Q: How can a helical binder cover a site that mixes exposed hydrophobic side chains with charges and loop backbone, all of which must shed water on contact? The target is a HIT domain-containing protein from Chloroflexota, and the binder has 85 residues.

Target sequence: MTFERLYTPWRMKYIISNEQKKGCVFCDKLQQDASHDRENLVVYRAEETFVLMNLFPYNVGHLMILPRRHCAHLTDMPRETQFEMMLLTTYFTEILAAILNPEGFNVGINVGKAAGAGIDSHLHLHIVPRWEGDSNFMPVLGQTRVLPEELEITYDKILAEMKNHPPPTL

Starting binder: QIYEEKMEELKELLRDMRENPDDLEEHAEELEEMIEEVREEKEELEESEEDYYSEIELLSMMEEYLRFLLQDIRVNIEKRRRRRQ

Predicted complex (target, then binder):
């Protein structure tokens, strides 16, 4: 009861829209028209979250799922946003499995700079595909490490697979 | 723009790593230099009266990535030493 009063879908949409921060690299991509999504590596725009391909991928297919709301602390992330984030995590591991055939995934959030977050002001959940031996420098460069100009190849593959396997709705 | 210049340098370094995968120590040194350069440029922008918030964030993402690459290379240098012993 009390939690439901603090978490109203129409109020969350309003709050999320008003709490984006100009100059935040993630918020700025979300606020641009969807015609810029390919340029900005925006893979998907959901009700409470959005999905980016990481510009600096640890491995091919490295995605981030972010709250639309500019927030740095898990306690500031609404329940509906947290639920959607995990639902989309499941979905995108299936998409990546179909196009890349990874042997596993690292899924997680680095909260704060001490945890390794380069940007600690806007939470982002990492999805990193993994292969046995992908920490060996030579195999990773040949198979899993991505040059920046190669990102659009993976982006296009993800979008094509999403057409064959559409995302869930809440 | 400082970020764009550093991005071109990163692209060149990544290509060099792919083309010369055995030059681990040289790549580690190049990464260490680039990390220091990025950190210094961020400090300069942070001290400016102008608002460079977005560029500082982009450089921070790049620094995180450079540190990941350096750690990965250092692990592989150690693996190489153990195999040769």
């Amino acid at each position: 009861m009390t939690f439901e009063r603090l978490y109203t879908p129409w109020r969350m949409k309003y709050i999320i829209s008003n709490e984006q921060k100009k100059g935040c690299v993630f918020c700025d991509k979300l606020q641009q028209d969807a015609s810029h999504d390919r340029e900005n590596l925006v893979v998907y725009r959901a009700e409470e979250t959005f999905v980016l391909m990481n510009l600096f991928p640890y491995n091919v297919g490295h995605l981030m799922i972010l709250p639309r709301r500019h927030c740095a602390h898990l306690t500031d992330m609404p329940r509906e946003t947290q639920f959607e984030m995990m639902l989309l995590t499941t979905y995108f591991t299936e998409i990546l499995a179909a196009i890349l055939n990874p042997e596993g995934f690292n899924v997680g959030i680095n909260v704060g700079k001490a945890a390794g977050a380069g940007i600690d002001s806007h939470l982002h959940l990492h999805i990193v595909p993994r292969w046995e031996g992908d920490s060996n420098f030579m195999p990773v460069l040949g198979q899993t490490r991505v040059l920046p100009e190669e990102l659009e190849i993976t982006y296009d593959k993800i979008l094509a697979e999403m057409k064959n396997h559409p995302p869930p709705t809440l | 723009q400082i970020y764009e210049e550093k991005m071109e340098e990163l692209k060149e370094l990544l290509r060099d790593m792919r083309e010369n995968p055995d030059d681990l120590e040289e790549h580690a040194e190049e990464l260490e230099e680039m990390i220091e350069e990025v950190r210094e440029e961020k400090e300069e922008l942070e001290e400016s009266e102008e608002d460079y918030y977005s560029e500082i964030e982009l450089l921070s993402m790049m620094e995180e990535y450079l540190r990941f690459l350096l750690q990965d290379i250092r692990v592989n240098i150690e693996k190489r030493r153990r195999r040769r012993q």

A: It needs to match nonpolar surfaces while giving buried polar groups new partners. The structures and binding effects discussed here are all computed, and none is measured. Every replacement is in the binder, and each mutant is compared with the parent sequence, the best design up to that point.

Q: What do p.Met61Glu and p.Gln71Pro do in helix 3?

A: Met61 rests against target Phe26, Phe56 and Ile119, while Gln71 has no lasting contact. Predicted affinity decreases. Glu61 hydrogen-bonds to the Ile119 backbone but loses Phe26. Burying a charge may be costly, and proline may disturb the helix.

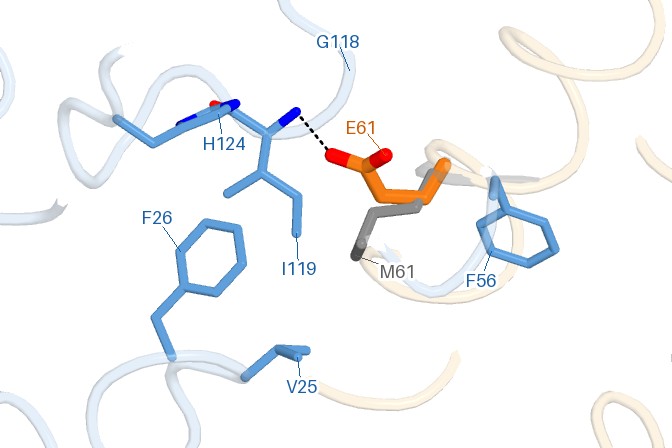
p.Met61Glu is shown with the old side chain gray, the new one orange, and target residues, including Phe26, Phe56 and Ile119, blue. In every panel, a dashed line is a polar contact in that particular model; some don't hold up in repeat predictions, and the text doesn't count them.

Q: And p.Met61Glu paired with p.Ser54Tyr?

A: Met61 has those same hydrophobic partners, and Ser54, also in helix 3, bonds to the backbone of target Gly23. This mutant comes out behind in the prediction. Tyr54 reaches target Val25 and Asp28, but Glu61 again loses Phe26, making the shared glutamate a plausible cause.

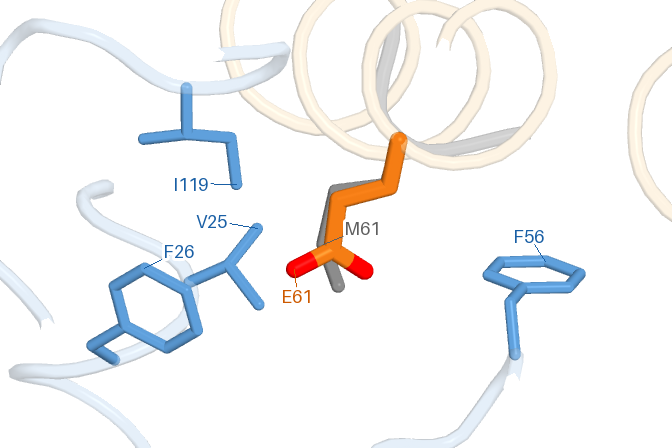
p.Met61Glu appears beside target Val25, Phe26, Phe56 and Ile119.

Q: What about p.Ser54Lys alone?

A: Replacing the serine that bonds to target Gly23 is expected to reduce affinity. Lys54 finds no stable partner, and the binder shifts, losing helix 1 contacts with target Leu147, Pro148 and Glu149. Lysine apparently offers nothing for the lost hydrogen bond.

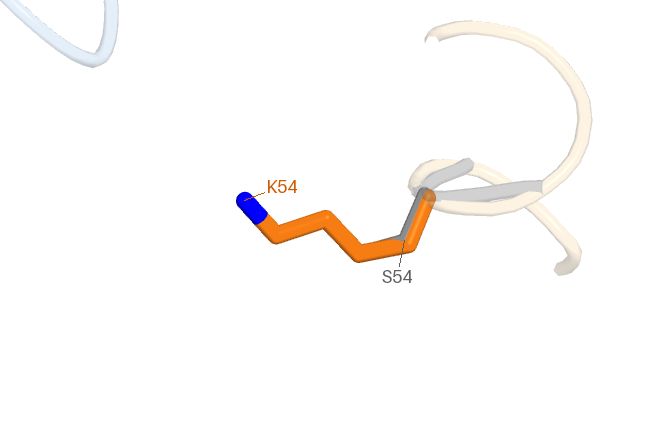
p.Ser54Lys is shown with the old binder overlaid on the new pose.

Q: How does p.Ser54Tyr fare with p.Asp72Arg?

A: Ser54 bonds to target Gly23, and Asp72, farther along helix 3, forms a salt bridge with target Arg145. Predicted binding is improved, and this becomes the parent sequence. In a shifted pose, Tyr54 meets target Val25, and Arg72 lies against target Ser135 and Met138. The new packing may outweigh repulsion from nearby target Arg130, though neither replacement can be credited alone.

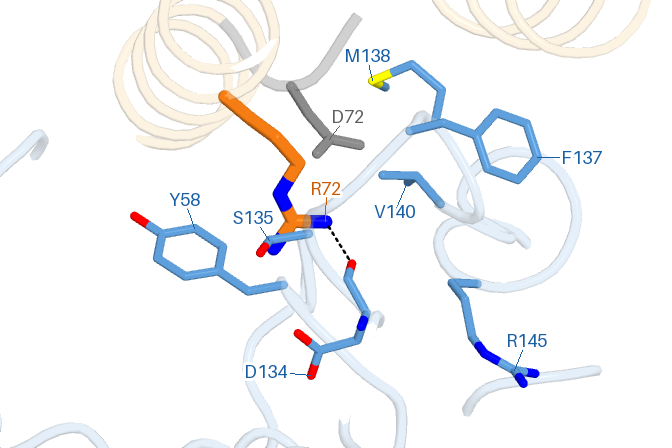
p.Asp72Arg is drawn with target Asp134, Ser135, Met138 and Arg145.

Q: What follows from p.Tyr3Met with p.Glu64Asp?

A: Tyr3 in helix 1 touches target Phe56. Glu64 in helix 3 hydrogen-bonds to target Tyr58 and the Gly118 backbone. Predicted affinity decreases sharply. Met3 makes no persistent contact, and Asp64 keeps only Gly118. Both the missing ring and the shorter acid could contribute.

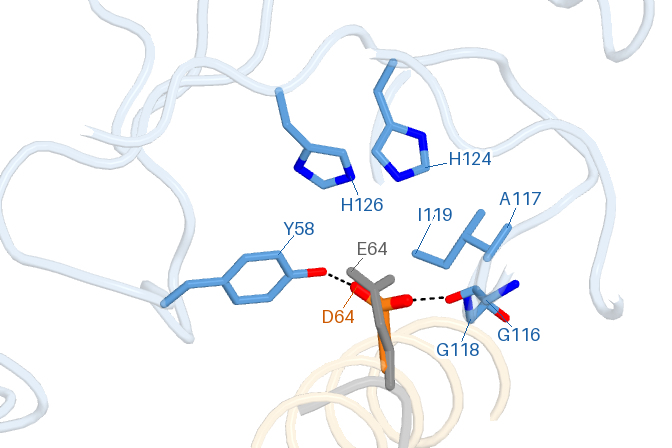
p.Glu64Asp appears near target Tyr58 and Gly118.

Q: And p.Arg18Glu with p.Ile73Val?

A: Arg18 in helix 1 grazes target Val140, and Ile73 in helix 3 contacts target Met138. The mutant is less likely to bind, by the model. Glu18 gains a salt bridge to target Arg145, but Val73 loses contact. An exposed ion pair may not repay the lost packing.

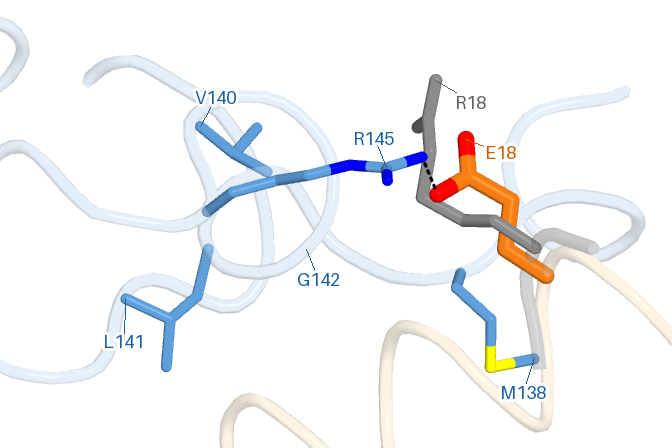
p.Arg18Glu is shown with target Met138, Val140 and Arg145.

Q: What happens with p.Lys11Arg and p.Phe68Leu?

A: Lys11 in helix 1 leans on target Leu147, and Phe68 in helix 3 on target Tyr58. The pair comes out far behind in the prediction. No reliable arrangement of the complex emerges, so contacts cannot explain the result; blaming the lost aromatic ring is only a guess.

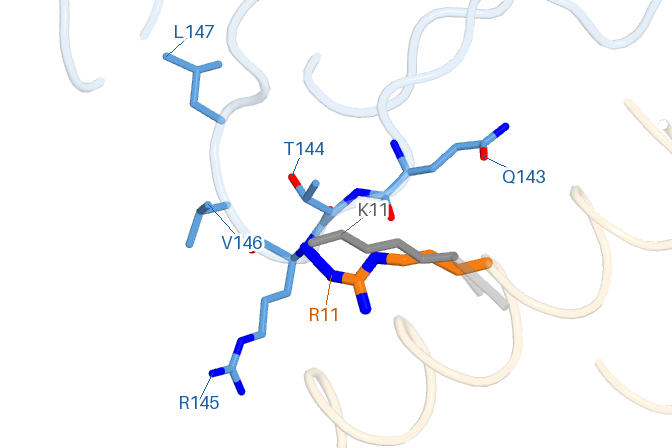
p.Lys11Arg is drawn near target Arg145, Val146 and Leu147.

Q: What does p.Tyr3Phe do?

A: Tyr3 sits against target Phe56. Removing its hydroxyl is expected to enhance affinity, and the replacement is carried forward. Phe3 keeps the same partner, so the contacts show no clear cause. Perhaps a less polar ring is easier to bury.

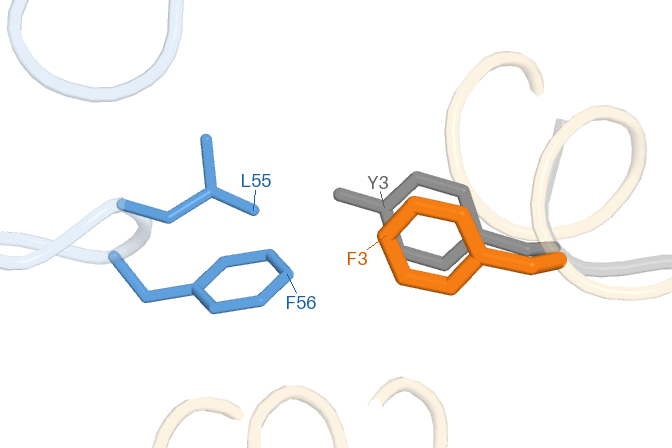
p.Tyr3Phe appears beside target Leu55 and Phe56.

Q: And p.Asn76Glu?

A: Asn76, late in helix 3, hydrogen-bonds to the backbone of target Ser135. Predicted binding is reduced. Glu76 only brushes target Asn136, possibly because a carboxylate cannot donate a hydrogen bond as the amide can.

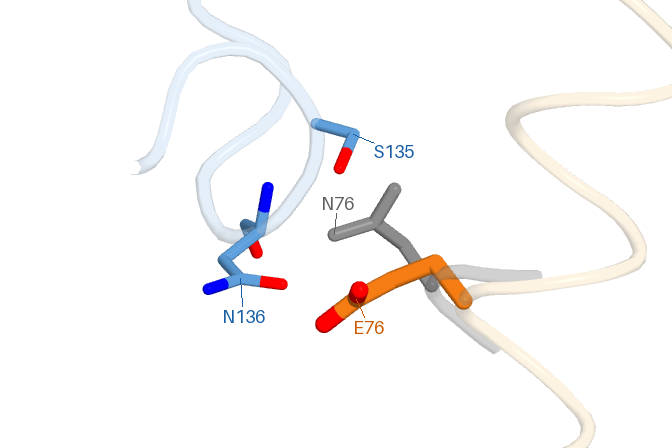
p.Asn76Glu is shown with target Ser135 and Asn136.

Q: How about p.Lys11Ala with p.Glu57Gln?

A: Lys11 touches target Leu147. Glu57 in helix 3 contacts target Val25 and Ile119 and bonds to the Val25 backbone. Predicted affinity increases, and both replacements join the parent sequence. Ala11 settles against target Trp10, while Gln57 adds contact with target Cys24 and a bond to the Gly23 backbone. Binder Tyr54 also gains a bond to target Asp28. An amide that both donates and accepts may suit this loop, but its effect is not isolated.

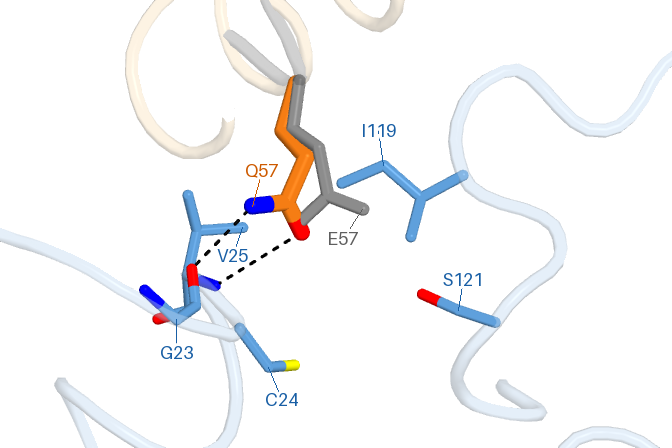
p.Glu57Gln is drawn with target Gly23, Cys24, Val25 and Ile119, with the old binder overlaid on the new pose.

Q: What is the effect of p.Leu58Lys?

A: Leu58 in helix 3 covers target Val25. By the model, this mutant is less likely to bind. Lys58 scarcely reaches Val25, the pose moves, and binder Tyr54 loses target Lys21, Lys22 and Asp28. Leucine probably helps seat this end of the helix.

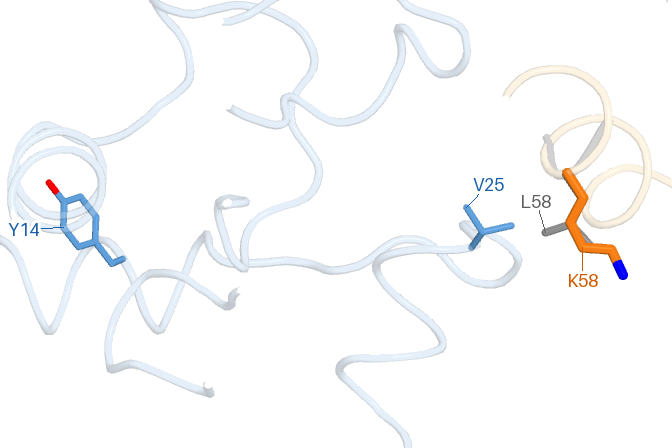
p.Leu58Lys appears near target Tyr14 and Val25.

Q: And p.Tyr53Asn with p.Ser60His, both in helix 3?

A: Tyr53 touches target Gly23 and bonds to target Ser121, while Ser60 meets target Gly118. Predicted binding is reduced. His60 gains a bond to the Gly118 backbone, but Asn53 has no regular partner, and binder Glu64 loses its bond to target Tyr58. The losses seem to outweigh the gain.

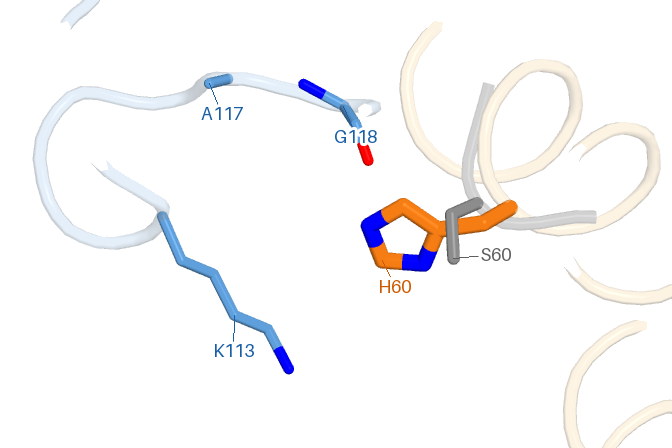
p.Ser60His is shown beside target Lys113, Ala117 and Gly118.

Q: What about p.Gln57Asn with p.Arg72His?

A: Gln57 bonds to the target backbone at Gly23 and Val25. Arg72 now does so at Asp134, while touching Ser135. The mutant falls behind in the prediction. Asn57 loses Gly23 and Cys24, and His72 trades the Asp134 bond for one to the target Met138 backbone. Shorter reach may matter at either position.

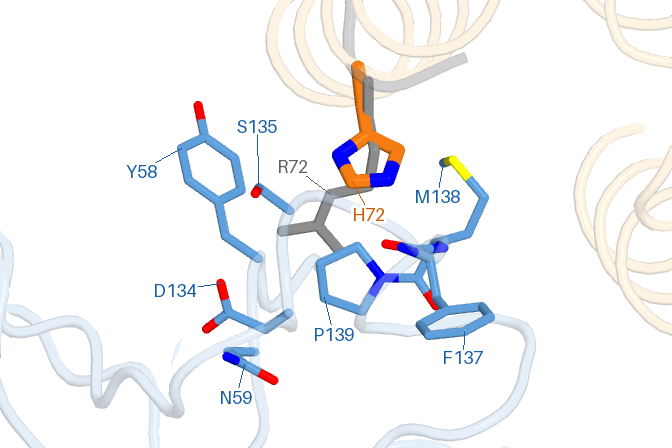
p.Arg72His is drawn with target Asp134, Ser135, Met138 and Pro139.

Q: How does p.Arg18Phe fare?

A: Arg18 only skims target Met138, Leu141, Thr144 and Arg145. Predicted binding is essentially unchanged, so the parent sequence stays. Phe18 does pack against Met138 and Arg145, suggesting that extra contact at this edge is worth little.

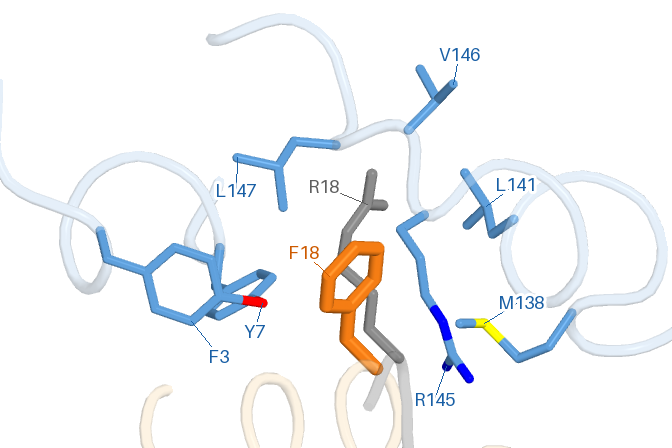
p.Arg18Phe appears with target Met138, Leu141 and Arg145.

Q: And p.Glu8Tyr with p.Glu64Leu?

A: Glu8 in helix 1 forms a salt bridge with target Arg11, and Glu64 bonds to target Tyr58 and Gly118. The pair is expected to reduce affinity. The binder shifts, placing Tyr8 against target Arg145 and Val146, and Leu64 against target Gly116. This packing apparently cannot replace the polar links.

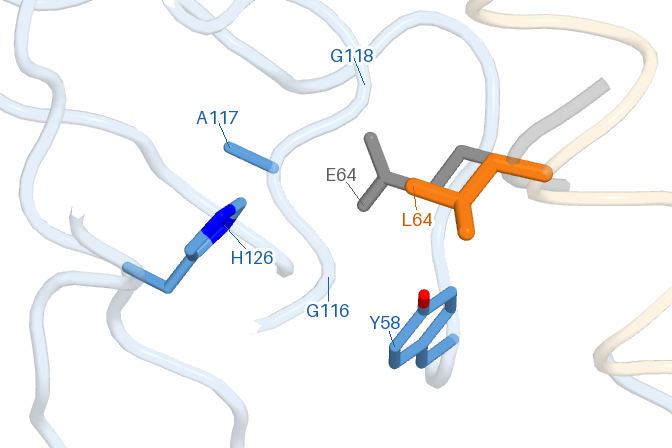
p.Glu64Leu is shown near target Tyr58, Gly116 and Gly118.

Q: What about p.Glu8Trp with p.Glu64Trp?

A: The same glutamates, linked to target Arg11, Tyr58 and Gly118, are replaced. Predicted affinity decreases greatly. In an altered pose, Trp8 hardly meets target Val146, and Trp64 lies on target Gly116 and Gly118 without hydrogen bonds. Bulk may compound the loss of polar partners.

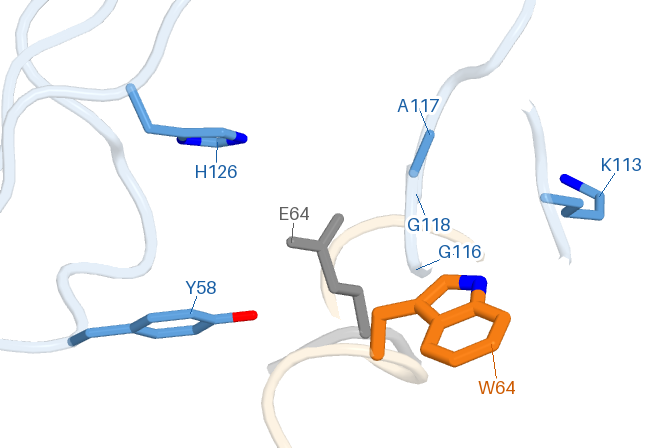
p.Glu64Trp is drawn beside target Tyr58, Gly116 and Gly118.

Q: And p.Glu55Ser with p.Arg72Thr?

A: Glu55 in helix 3 has no consistent target contact, whereas Arg72 engages target Asp134 and Ser135. This mutant comes out behind in the prediction. The binder moves, and Thr72 only grazes Ser135, probably being too short to reach Asp134.

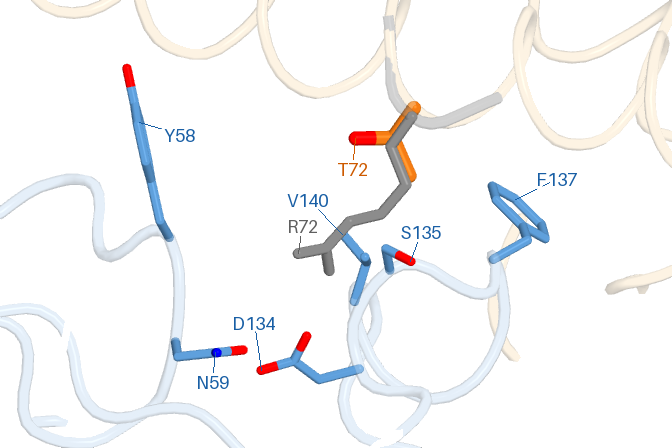
p.Arg72Thr appears with target Asp134, Ser135 and Phe137.

Q: Which design is best overall?

A: It carries p.Tyr3Phe, p.Lys11Ala, p.Ser54Tyr, p.Glu57Gln and p.Asp72Arg. It comes out far ahead of the start in the prediction, with a confidently modelled interface.

Final binder: QIFEEKMEELAELLRDMRENPDDLEEHAEELEEMIEEVREEKEELEESEEDYYYEIQLLSMMEEYLRFLLQRIRVNIEKRRRRRQ

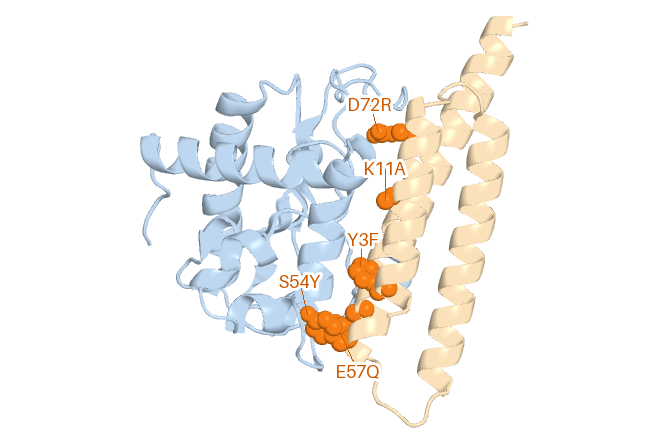
The whole complex shows the target in pale blue and the binder in pale orange, with side chains that differ from the start as orange spheres.

Q: What does this target want from a binder?

A: The predictions favor a nonpolar core: binder Phe3, Met7, Leu10, Met61, Met62 and Tyr65 around target Phe56, a small Ala11 against target Trp10, Leu58 on target Val25, Phe68 on target Tyr58, and Ile73 on target Phe137.

Around that core, they favor side chains with the reach and chemistry to hydrogen-bond to target loop backbone, namely binder Gln57, Glu64, Arg72 and Asn76. Binder Tyr53 and Tyr54 combine packing with hydrogen bonds.

They disfavor lysine at binder positions 54 and 58, glutamate at 61 and 76, shorter side chains at 57, 64 and 72, and hydrophobic substitutes for the glutamates at 8 and 64. Many of these preferences come from paired replacements, so they remain inferences about the individual positions.